# Side-chain replacements in a minibinder for a Silicimonas algicola monooxygenase

The target was the antibiotic biosynthesis monooxygenase of Silicimonas algicola, and the starting design was a helical minibinder of 77 residues. Every structure and every effect on binding described here was predicted by computer, and none was measured.

Target sequence: MTSSFRIDRFKFPAEHRTALLEAVAATHEVLRTQSGFLRDMIAERTHADGRIEVQTMVEWDATADIPAIKARVKEAQRARAFDTAAALASWGAEADLGWWSEVQTPS

Starting design: SLEMSEEFERMIMRILREAGFSEEQARMRLRLIRRVYRRAAERGEKDPRIAVYFALFLLLQYFGEEEEEEAKKKKKK

Computed backbone of the complex, before any changes:
């Protein structure tokens, strides 16, 4: 059985480090209560230009309903009154969001 | 200020409800968002709303109205 991973990377001005980490931590609190959650990781590095990059990972059990989670994300993004892309841009933030499949490597 | 204005809270609540969260679910999420705002402000963020928008973005990425749609299907007569 193979896991799925949600891996996100965010790069933004160092002055917003606390804001990003508080938001990530709060979100991960909720994710830990969801069926199929296995583990998570939050890591950071500082770039030469002084910006902060945060990478997050959440591992989901093979029984997790990834298509339903993707559908919920798509549906929520269609919700009016909030433009997430504009919000990220106003922070000077860049985001790379993705769903990954576990790969079994030959030994 | 360390607290969200009432006007901003109403806007966040509206966004959550329009995204498909029930009033109870939206209030639970709002409680978390208030904490995010306060902690960002305590740590010197000039505009703590940035943390709220980011948290909202992440929450909407994982939670929406999908569970309620399935429940409605099961309860249709």
């Amino acid at each position: 059985m193979t896991s799925s991973f949600r891996i996100d990377r965010f790069k933004f001005p160092a002055e917003h480090r606390t804001a990003l980490l508080e938001a990530v931590a709060a979100t991960h609190e909720v994710l830990r209560t969801q069926s199929g959650f296995l583990r998570d990781m939050i890591a950071e590095r500082t770039h030469a230009d002084g910006r902060i990059e945060v990478q997050t990972m959440v591992e989901w059990d093979a029984t997790a309903d990834i298509p339903a989670i993707k559908a919920r994300v798509k549906e929520a993004q269609r919700a009016r009154a909030f433009d997430t892309a504009a919000a990220l841009a106003s922070w000077g933030a860049e985001a790379d969001l993705g769903w990954w499949s576990e790969v079994q490597t030959p030994s | 200020s360390l607290e969200m204005s009432e006007e901003f809270e109403r806007m966040i609540m509206r966004i959550l409800r329009e995204a498909g969260f029930s009033e109870e679910q939206a209030r639970m999420r709002l409680r978390l968002i208030r904490r995010v705002y306060r902690r960002a402000a305590e740590r010197g963020e000039k505009d703590p709303r940035i943390a709220v928008y980011f948290a909202l973005f992440l929450l909407l990425q994982y939670f929406g109205e999908e569970e309620e749609e399935e429940a409605k299907k099961k309860k249709k007569k």

The binder initially met the target with helices 2 and 3. Helix 2 ran along the target helix bearing T18, E22 and A26, with binder R35 forming a salt bridge to target E29. Helix 3 supplied a largely hydrophobic face: binder Y53, F54, F57 and L58 lay against a surface that included target F10, L20, A23, F82, L88 and W91. Farther along, binder Y62 and F63 both reached target L31.

Each new design was made from, and compared with, the best one so far, called the working design.

## 1. K74R

The predicted effect of K74R, near the end of binder helix 3, was neutral. Neither lysine nor arginine made lasting contact with the target, and the exchange preserved the positive charge. Binder I50 lost touch with target H16 at no evident cost. The starting design remained the working design.

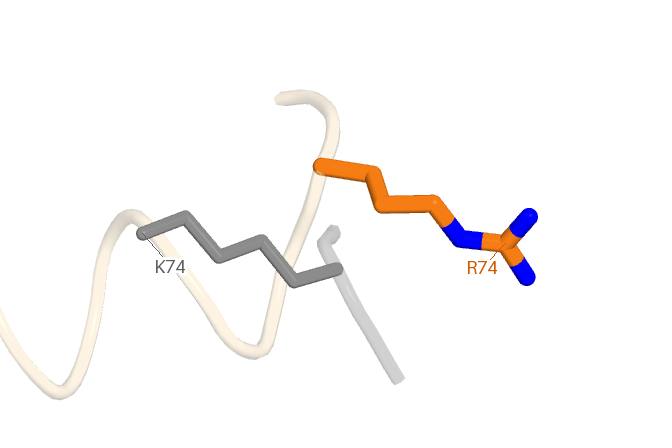
K74R, with the old binder laid onto the new pose, the old side chain gray and the new one orange; target residues, blue in these close-ups, are too distant to appear here. These views use one predicted model apiece and draw its polar contacts as dashes; the text follows the consensus of the predictions, so the two can differ.

## 2. E18K and F54H

Together, E18K and F54H had a negative predicted effect. Binder E18, in helix 1, had only grazed target A79 and A81, whereas F54, in helix 3, had nestled against target L20, A23 and W91. The new binder could not be placed reliably. Polar histidine probably suited that hydrophobic patch poorly, although the charge reversal at position 18 may also have mattered. Neither replacement was kept.

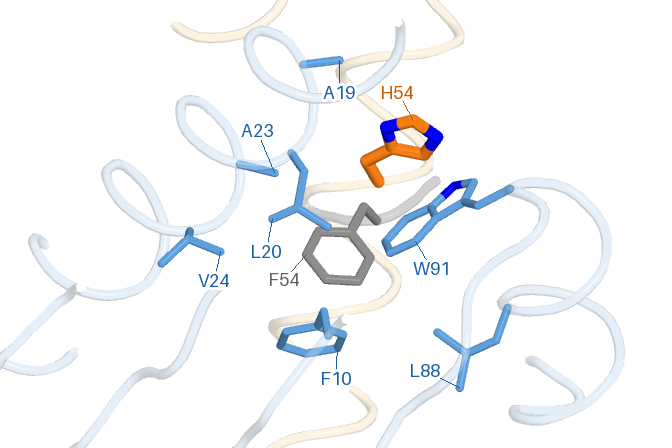
F54H among target residues including L20, A23 and W91.

## 3. F54I and F63L

Replacing two phenylalanines in helix 3, through F54I and F63L, had a large positive predicted effect. Binder I54 retained target L20 and W91 and exchanged A23 for L88, while position 63 moved from target L31 to L97. The binder settled differently, bringing its A19 against target R72, its V36 against target A23 and its E45 against target W91.

Smaller side chains that remained hydrophobic may have allowed a better fit, but the credit cannot be divided between them. This became the working design.

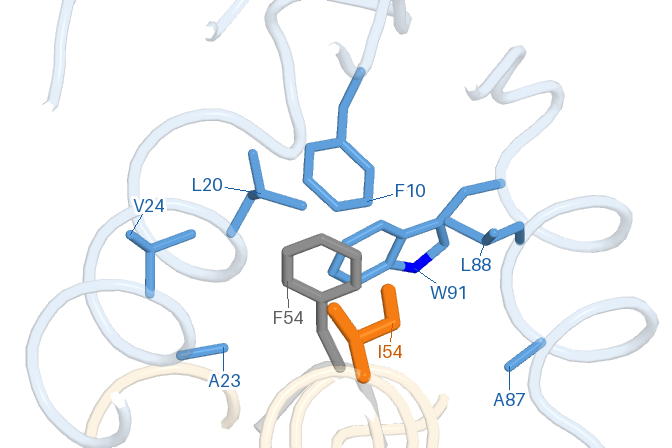
F54I with target residues including L20, L88 and W91.

## 4. I50L

I50L produced a strongly negative predicted effect. Binder I50, early in helix 3, had rested on target A87 and W91, and with leucine no dependable pose emerged. The two side chains are isomers, so the position of the branch probably mattered more than hydrophobicity. Isoleucine stayed.

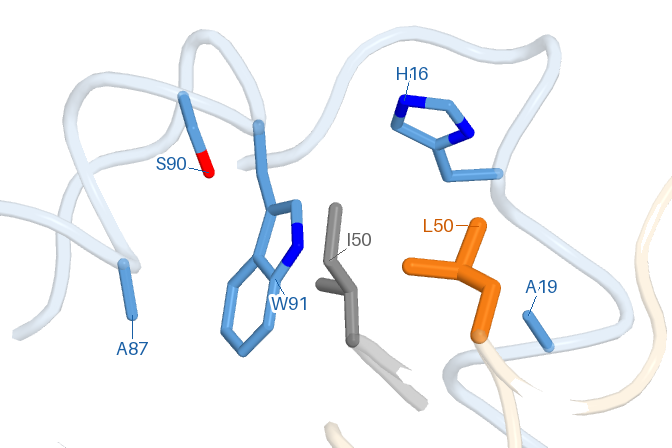
I50L near target H16, A87 and W91.

## 5. R14V and R29V

For R14V in helix 1 with R29V in helix 2, the predicted effect was sharply negative. Binder position 14 had no persistent partner before or after, and position 29 touched target V30 in both designs. The pose moved, separating binder Y53 from target A87 and binder F57 from target F82.

These contacts leave the cause unclear. Valine favors helices less than arginine does, and the pair also removed positive charge. Both arginines were retained.

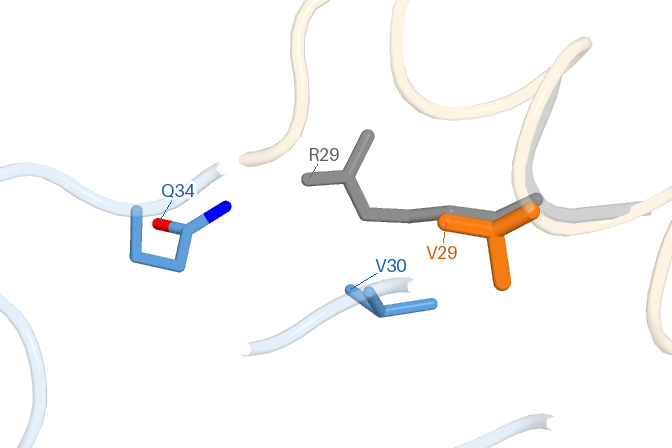
R29V beside target V30 and Q34.

## 6. R35Y and L56K

The combination of R35Y and L56K was rejected after a large negative predicted effect. Binder R35, in helix 2, had paired with target E29, and L56, in helix 3, had leaned on target F82. The resulting placement was uncertain. Tyrosine cannot form a salt bridge, and lysine brings charge to a hydrophobic contact, so either could have been responsible.

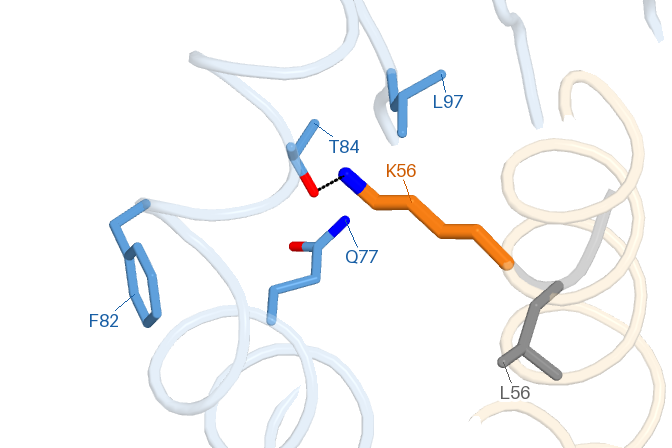
L56K with target Q77, F82, T84 and L97.

## 7. R35E and L60A

With R35E and L60A, the predicted effect was strongly negative, and the binder had no trustworthy pose. Glutamate at binder position 35 would face a like charge on target E29. Alanine would remove most of the helix 3 side chain that had reached target V73. Repulsion and lost packing are both plausible causes, and the working design stood.

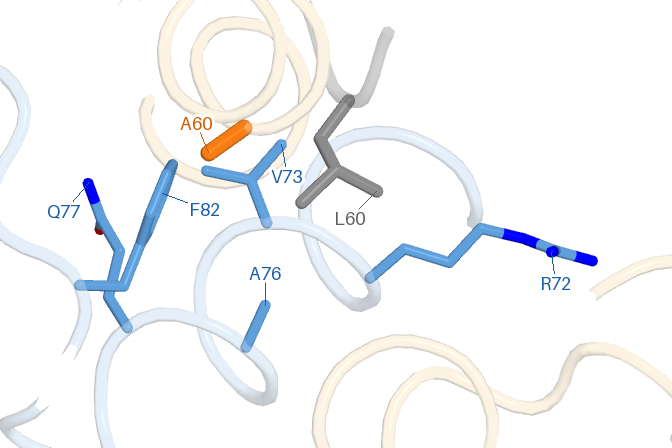
L60A, laid onto the earlier design's pose, near target R72, V73 and F82.

## 8. Y53V and E69D

Y53V and E69D, both in helix 3, gave a large negative predicted effect. Binder Y53 had spanned target F82 and A87, while E69 had no regular partner. The new complex was too uncertain to interpret. Losing the broad aromatic ring is the more obvious explanation, but valine and aspartate are also both weaker helix formers. The pair was discarded.

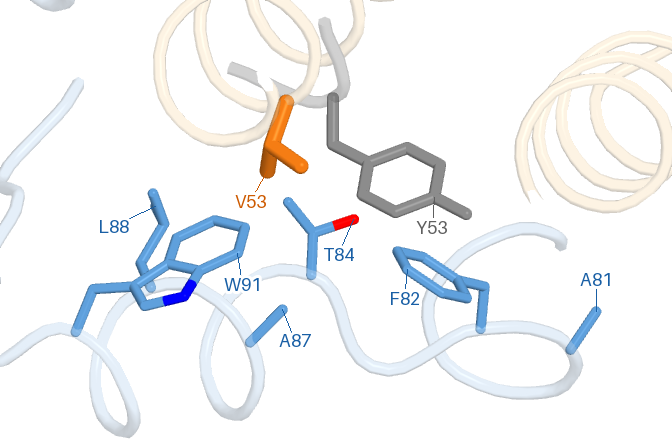
Y53V among target residues including F82, A87 and W91.

## 9. L32N

On its own, L32N had a strongly negative predicted effect and left the binder without a credible placement. Binder L32, in helix 2, had made a nonpolar contact with target V30. Asparagine's polar amide would probably be a poor partner for valine and might also weaken the helix. Leucine was kept.

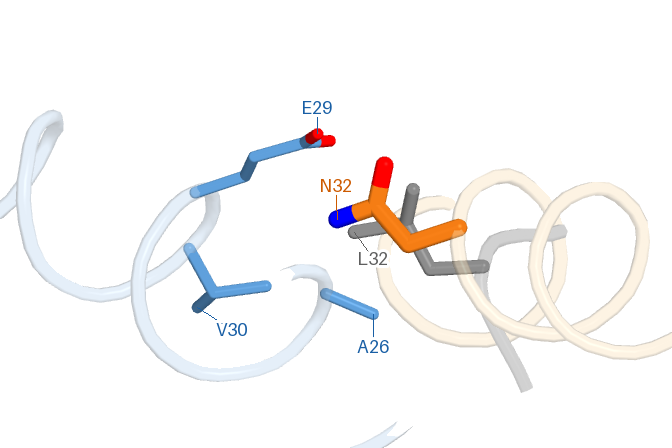
L32N facing target A26, E29 and V30.

## 10. E69W

The predicted effect of E69W, late in helix 3, was negative. Like the glutamate before it, the tryptophan found no consistent partner on the target. The pose shifted and binder Y62 reached target L31, but the contacts do not explain the decline. The replacement was dropped.

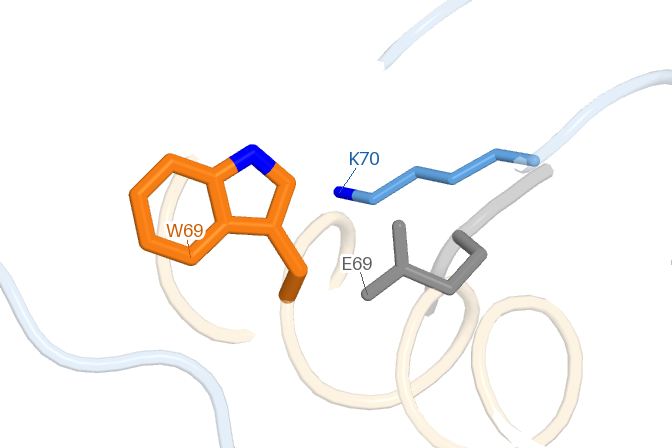
E69W near target K70, with the old binder laid onto the new pose.

## 11. R35K

R35K had a large negative predicted effect. Binder K35 still formed the salt bridge with target E29, yet the pose changed and binder E45 lost target W91. Positive charge alone was evidently insufficient. Arginine's longer reach and flat guanidinium group may have set the position of helix 2, a reading consistent with the tyrosine and glutamate designs. Arginine stayed.

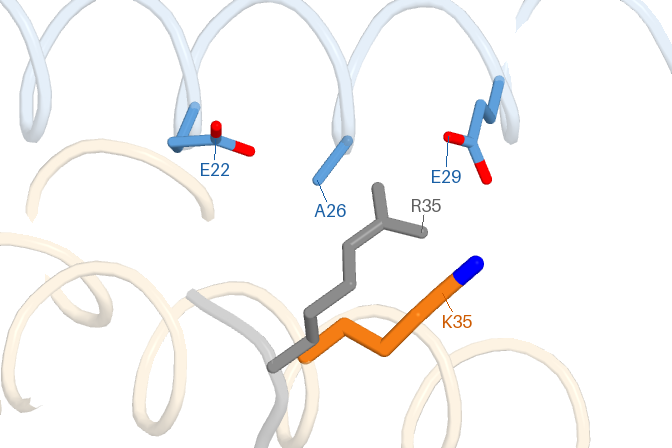
R35K with target E22, A26 and E29.

## 12. A19K

Introducing A19K into binder helix 1 made for a strongly negative predicted effect. The alanine had sat against target R72, and the lysine design yielded no reliable complex. A long cationic side chain probably crowded this spot or repelled the arginine, and it was not adopted.

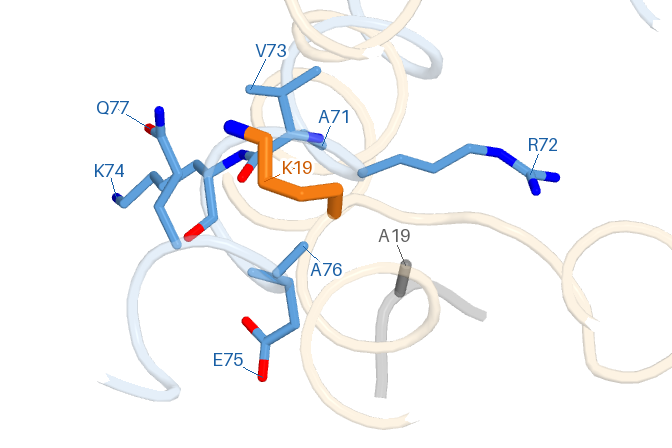
A19K, laid onto the earlier design's pose, beside target residues including R72, V73 and A76.

## 13. A55F and E70A

The helix 3 pair A55F and E70A had a negative predicted effect. Binder A55 had touched target A23 and made a backbone hydrogen bond to target T27. Phenylalanine spread across target A23, A26 and T27 without that bond, while binder position 70 remained free of steady contacts.

In the altered pose, binder R43 replaced R39 as the salt-bridge partner of target E22, and binder A19 left target R72. The ring may have wedged the helices apart, though E70A could have contributed. Neither was carried forward.

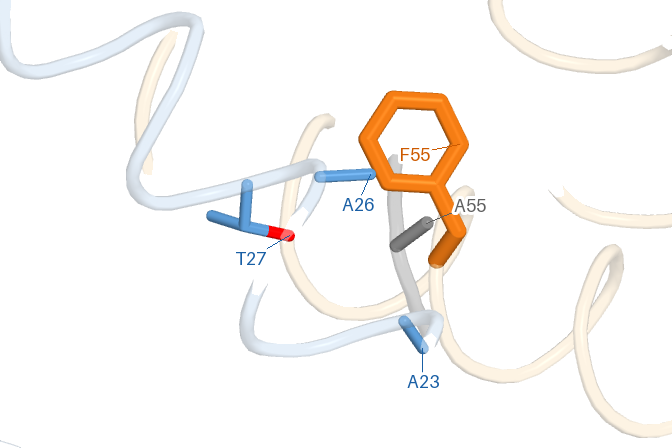
A55F against target A23, A26 and T27.

## 14. A51S

For A51S, in helix 3, the predicted effect was strongly negative. Binder A51 had lain against target W91, and the serine design could not be positioned with confidence. Burying a hydroxyl against the indole ring without a hydrogen-bond partner may have been costly. Alanine remained.

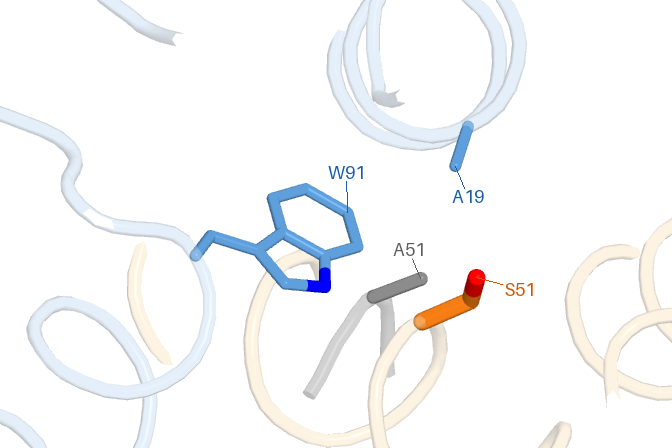
A51S next to target A19 and W91.

## 15. F21Y

F21Y, in the loop after binder helix 1, had a negative predicted effect. Phenylalanine had contacted target R72, whereas tyrosine held no stable contact. The added hydroxyl perhaps disfavored the ring's former position. New contacts from binder V36 to target E22 and binder Y62 to target L31 apparently did not compensate, and phenylalanine was retained.

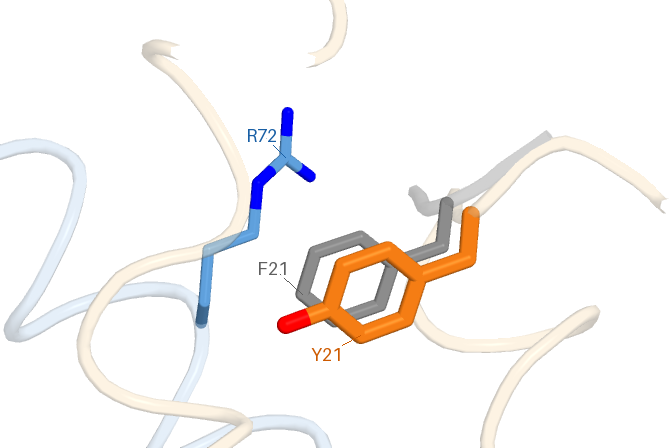
F21Y and target R72.

## 16. E70Y

A negative predicted effect followed E70Y, in helix 3. Neither side chain engaged the target steadily, but the binder shifted, losing its A19 contact with target R72 and its E45 contact with target W91. Parts of this rearrangement echoed design 13, which also removed E70. The glutamate may therefore have acted indirectly, perhaps through charge, and it was kept.

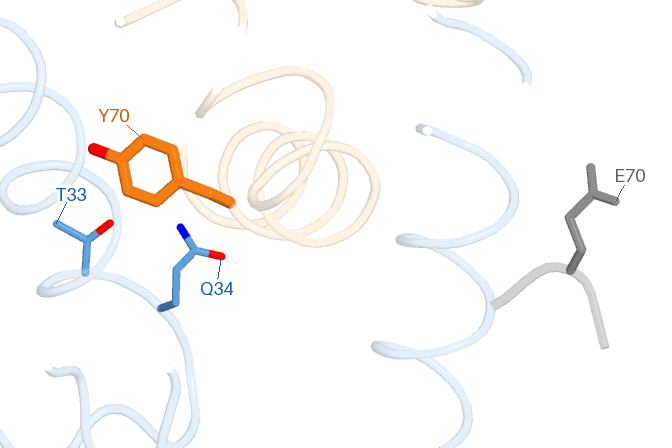
E70Y near target T33 and Q34, with the old binder laid onto the new pose.

## 17. I50L and Q61N

Pairing I50L with Q61N in helix 3 had a large negative predicted effect. Binder L50 kept target W91 but traded target A87 for H16 and A19. Binder Q61 had lain against target R6 and L31, whereas the shorter asparagine made a backbone hydrogen bond to R6 and a hydrogen bond to target T84.

The pose shifted, and the new bonds did not rescue the design. Since I50L had already been damaging alone, the part played by Q61N is unknown. Both were set aside.

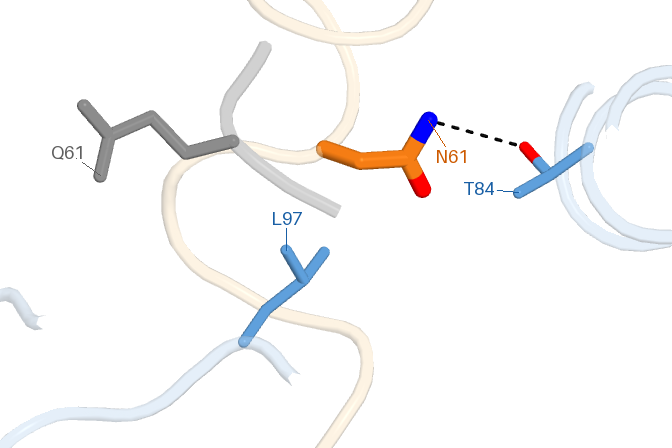
Q61N with target T84 and L97, the old binder laid onto the new pose.

## 18. Y62T

Y62T, in helix 3, had a large positive predicted effect. In the working design, binder Y62 had lain against target K70 and V73, while threonine instead met target V30 and L31. Binder L32 also regained target A26. The compact, branched side chain probably fitted this nonpolar patch better than the long tyrosine could.

Binder E45, Y53 and I54 lost touch with target W91, A87 and L20 respectively, so those contacts were apparently dispensable. This became the working design.

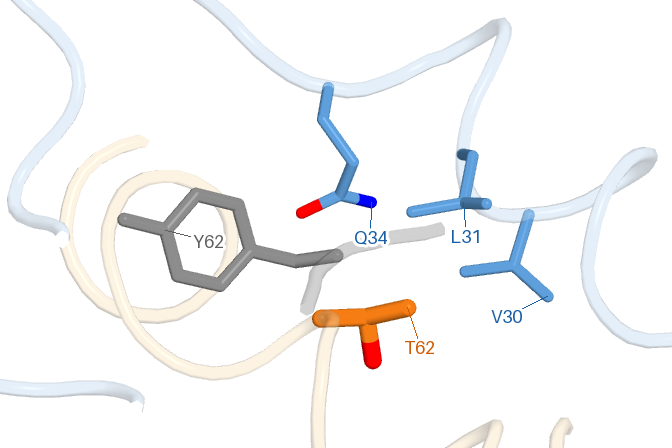
Y62T beside target V30, L31 and Q34.

## The resulting design

Design 18 was the best overall, carrying F54I, Y62T and F63L. Its interface was confidently modelled, and its predicted advantage over the start was large.

Final sequence: SLEMSEEFERMIMRILREAGFSEEQARMRLRLIRRVYRRAAERGEKDPRIAVYIALFLLLQTLGEEEEEEAKKKKKK

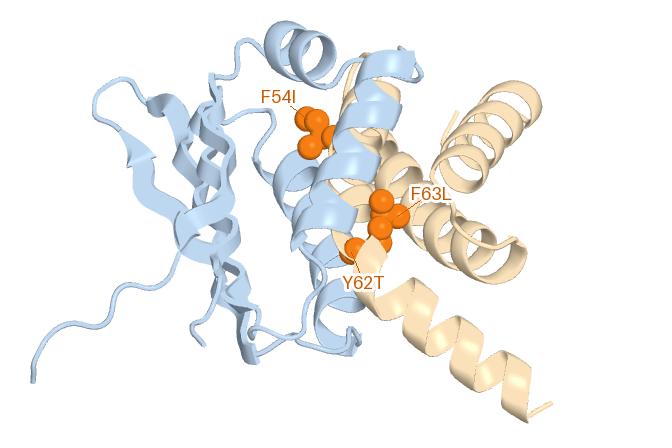
The whole final complex, with the target pale blue, the binder pale orange and the side chains that differ from the start as orange spheres.

## What the predictions favor against this target

The predictions favor a hydrophobic face on binder helix 3 built from side chains of modest size. Binder I50, A51 and I54 gathered around target W91, with the shape of I50 and the nonpolar character of A51 apparently important. Binder Y53, L56, F57 and L60 covered target F82, and A55, L58 and L59 met the target helix from A23 to V30. Compact T62 suited target V30 and L31, while L63 ended up against target I69. The support for I54 and L63 applies to them as a pair.

On helix 2, the predictions favor leucine at position 32 and specifically arginine at 35, opposite target E29, with binder R39 pairing with target E22. Near target R72, they favor a small residue at binder position 19 and phenylalanine at 21.

They disfavor polar or charged groups at the nonpolar contacts, and aromatic bulk at binder position 62 and possibly 55. Even conservative replacements could be costly, as could changes at binder E69 and E70, which had no steady target partner when they were replaced.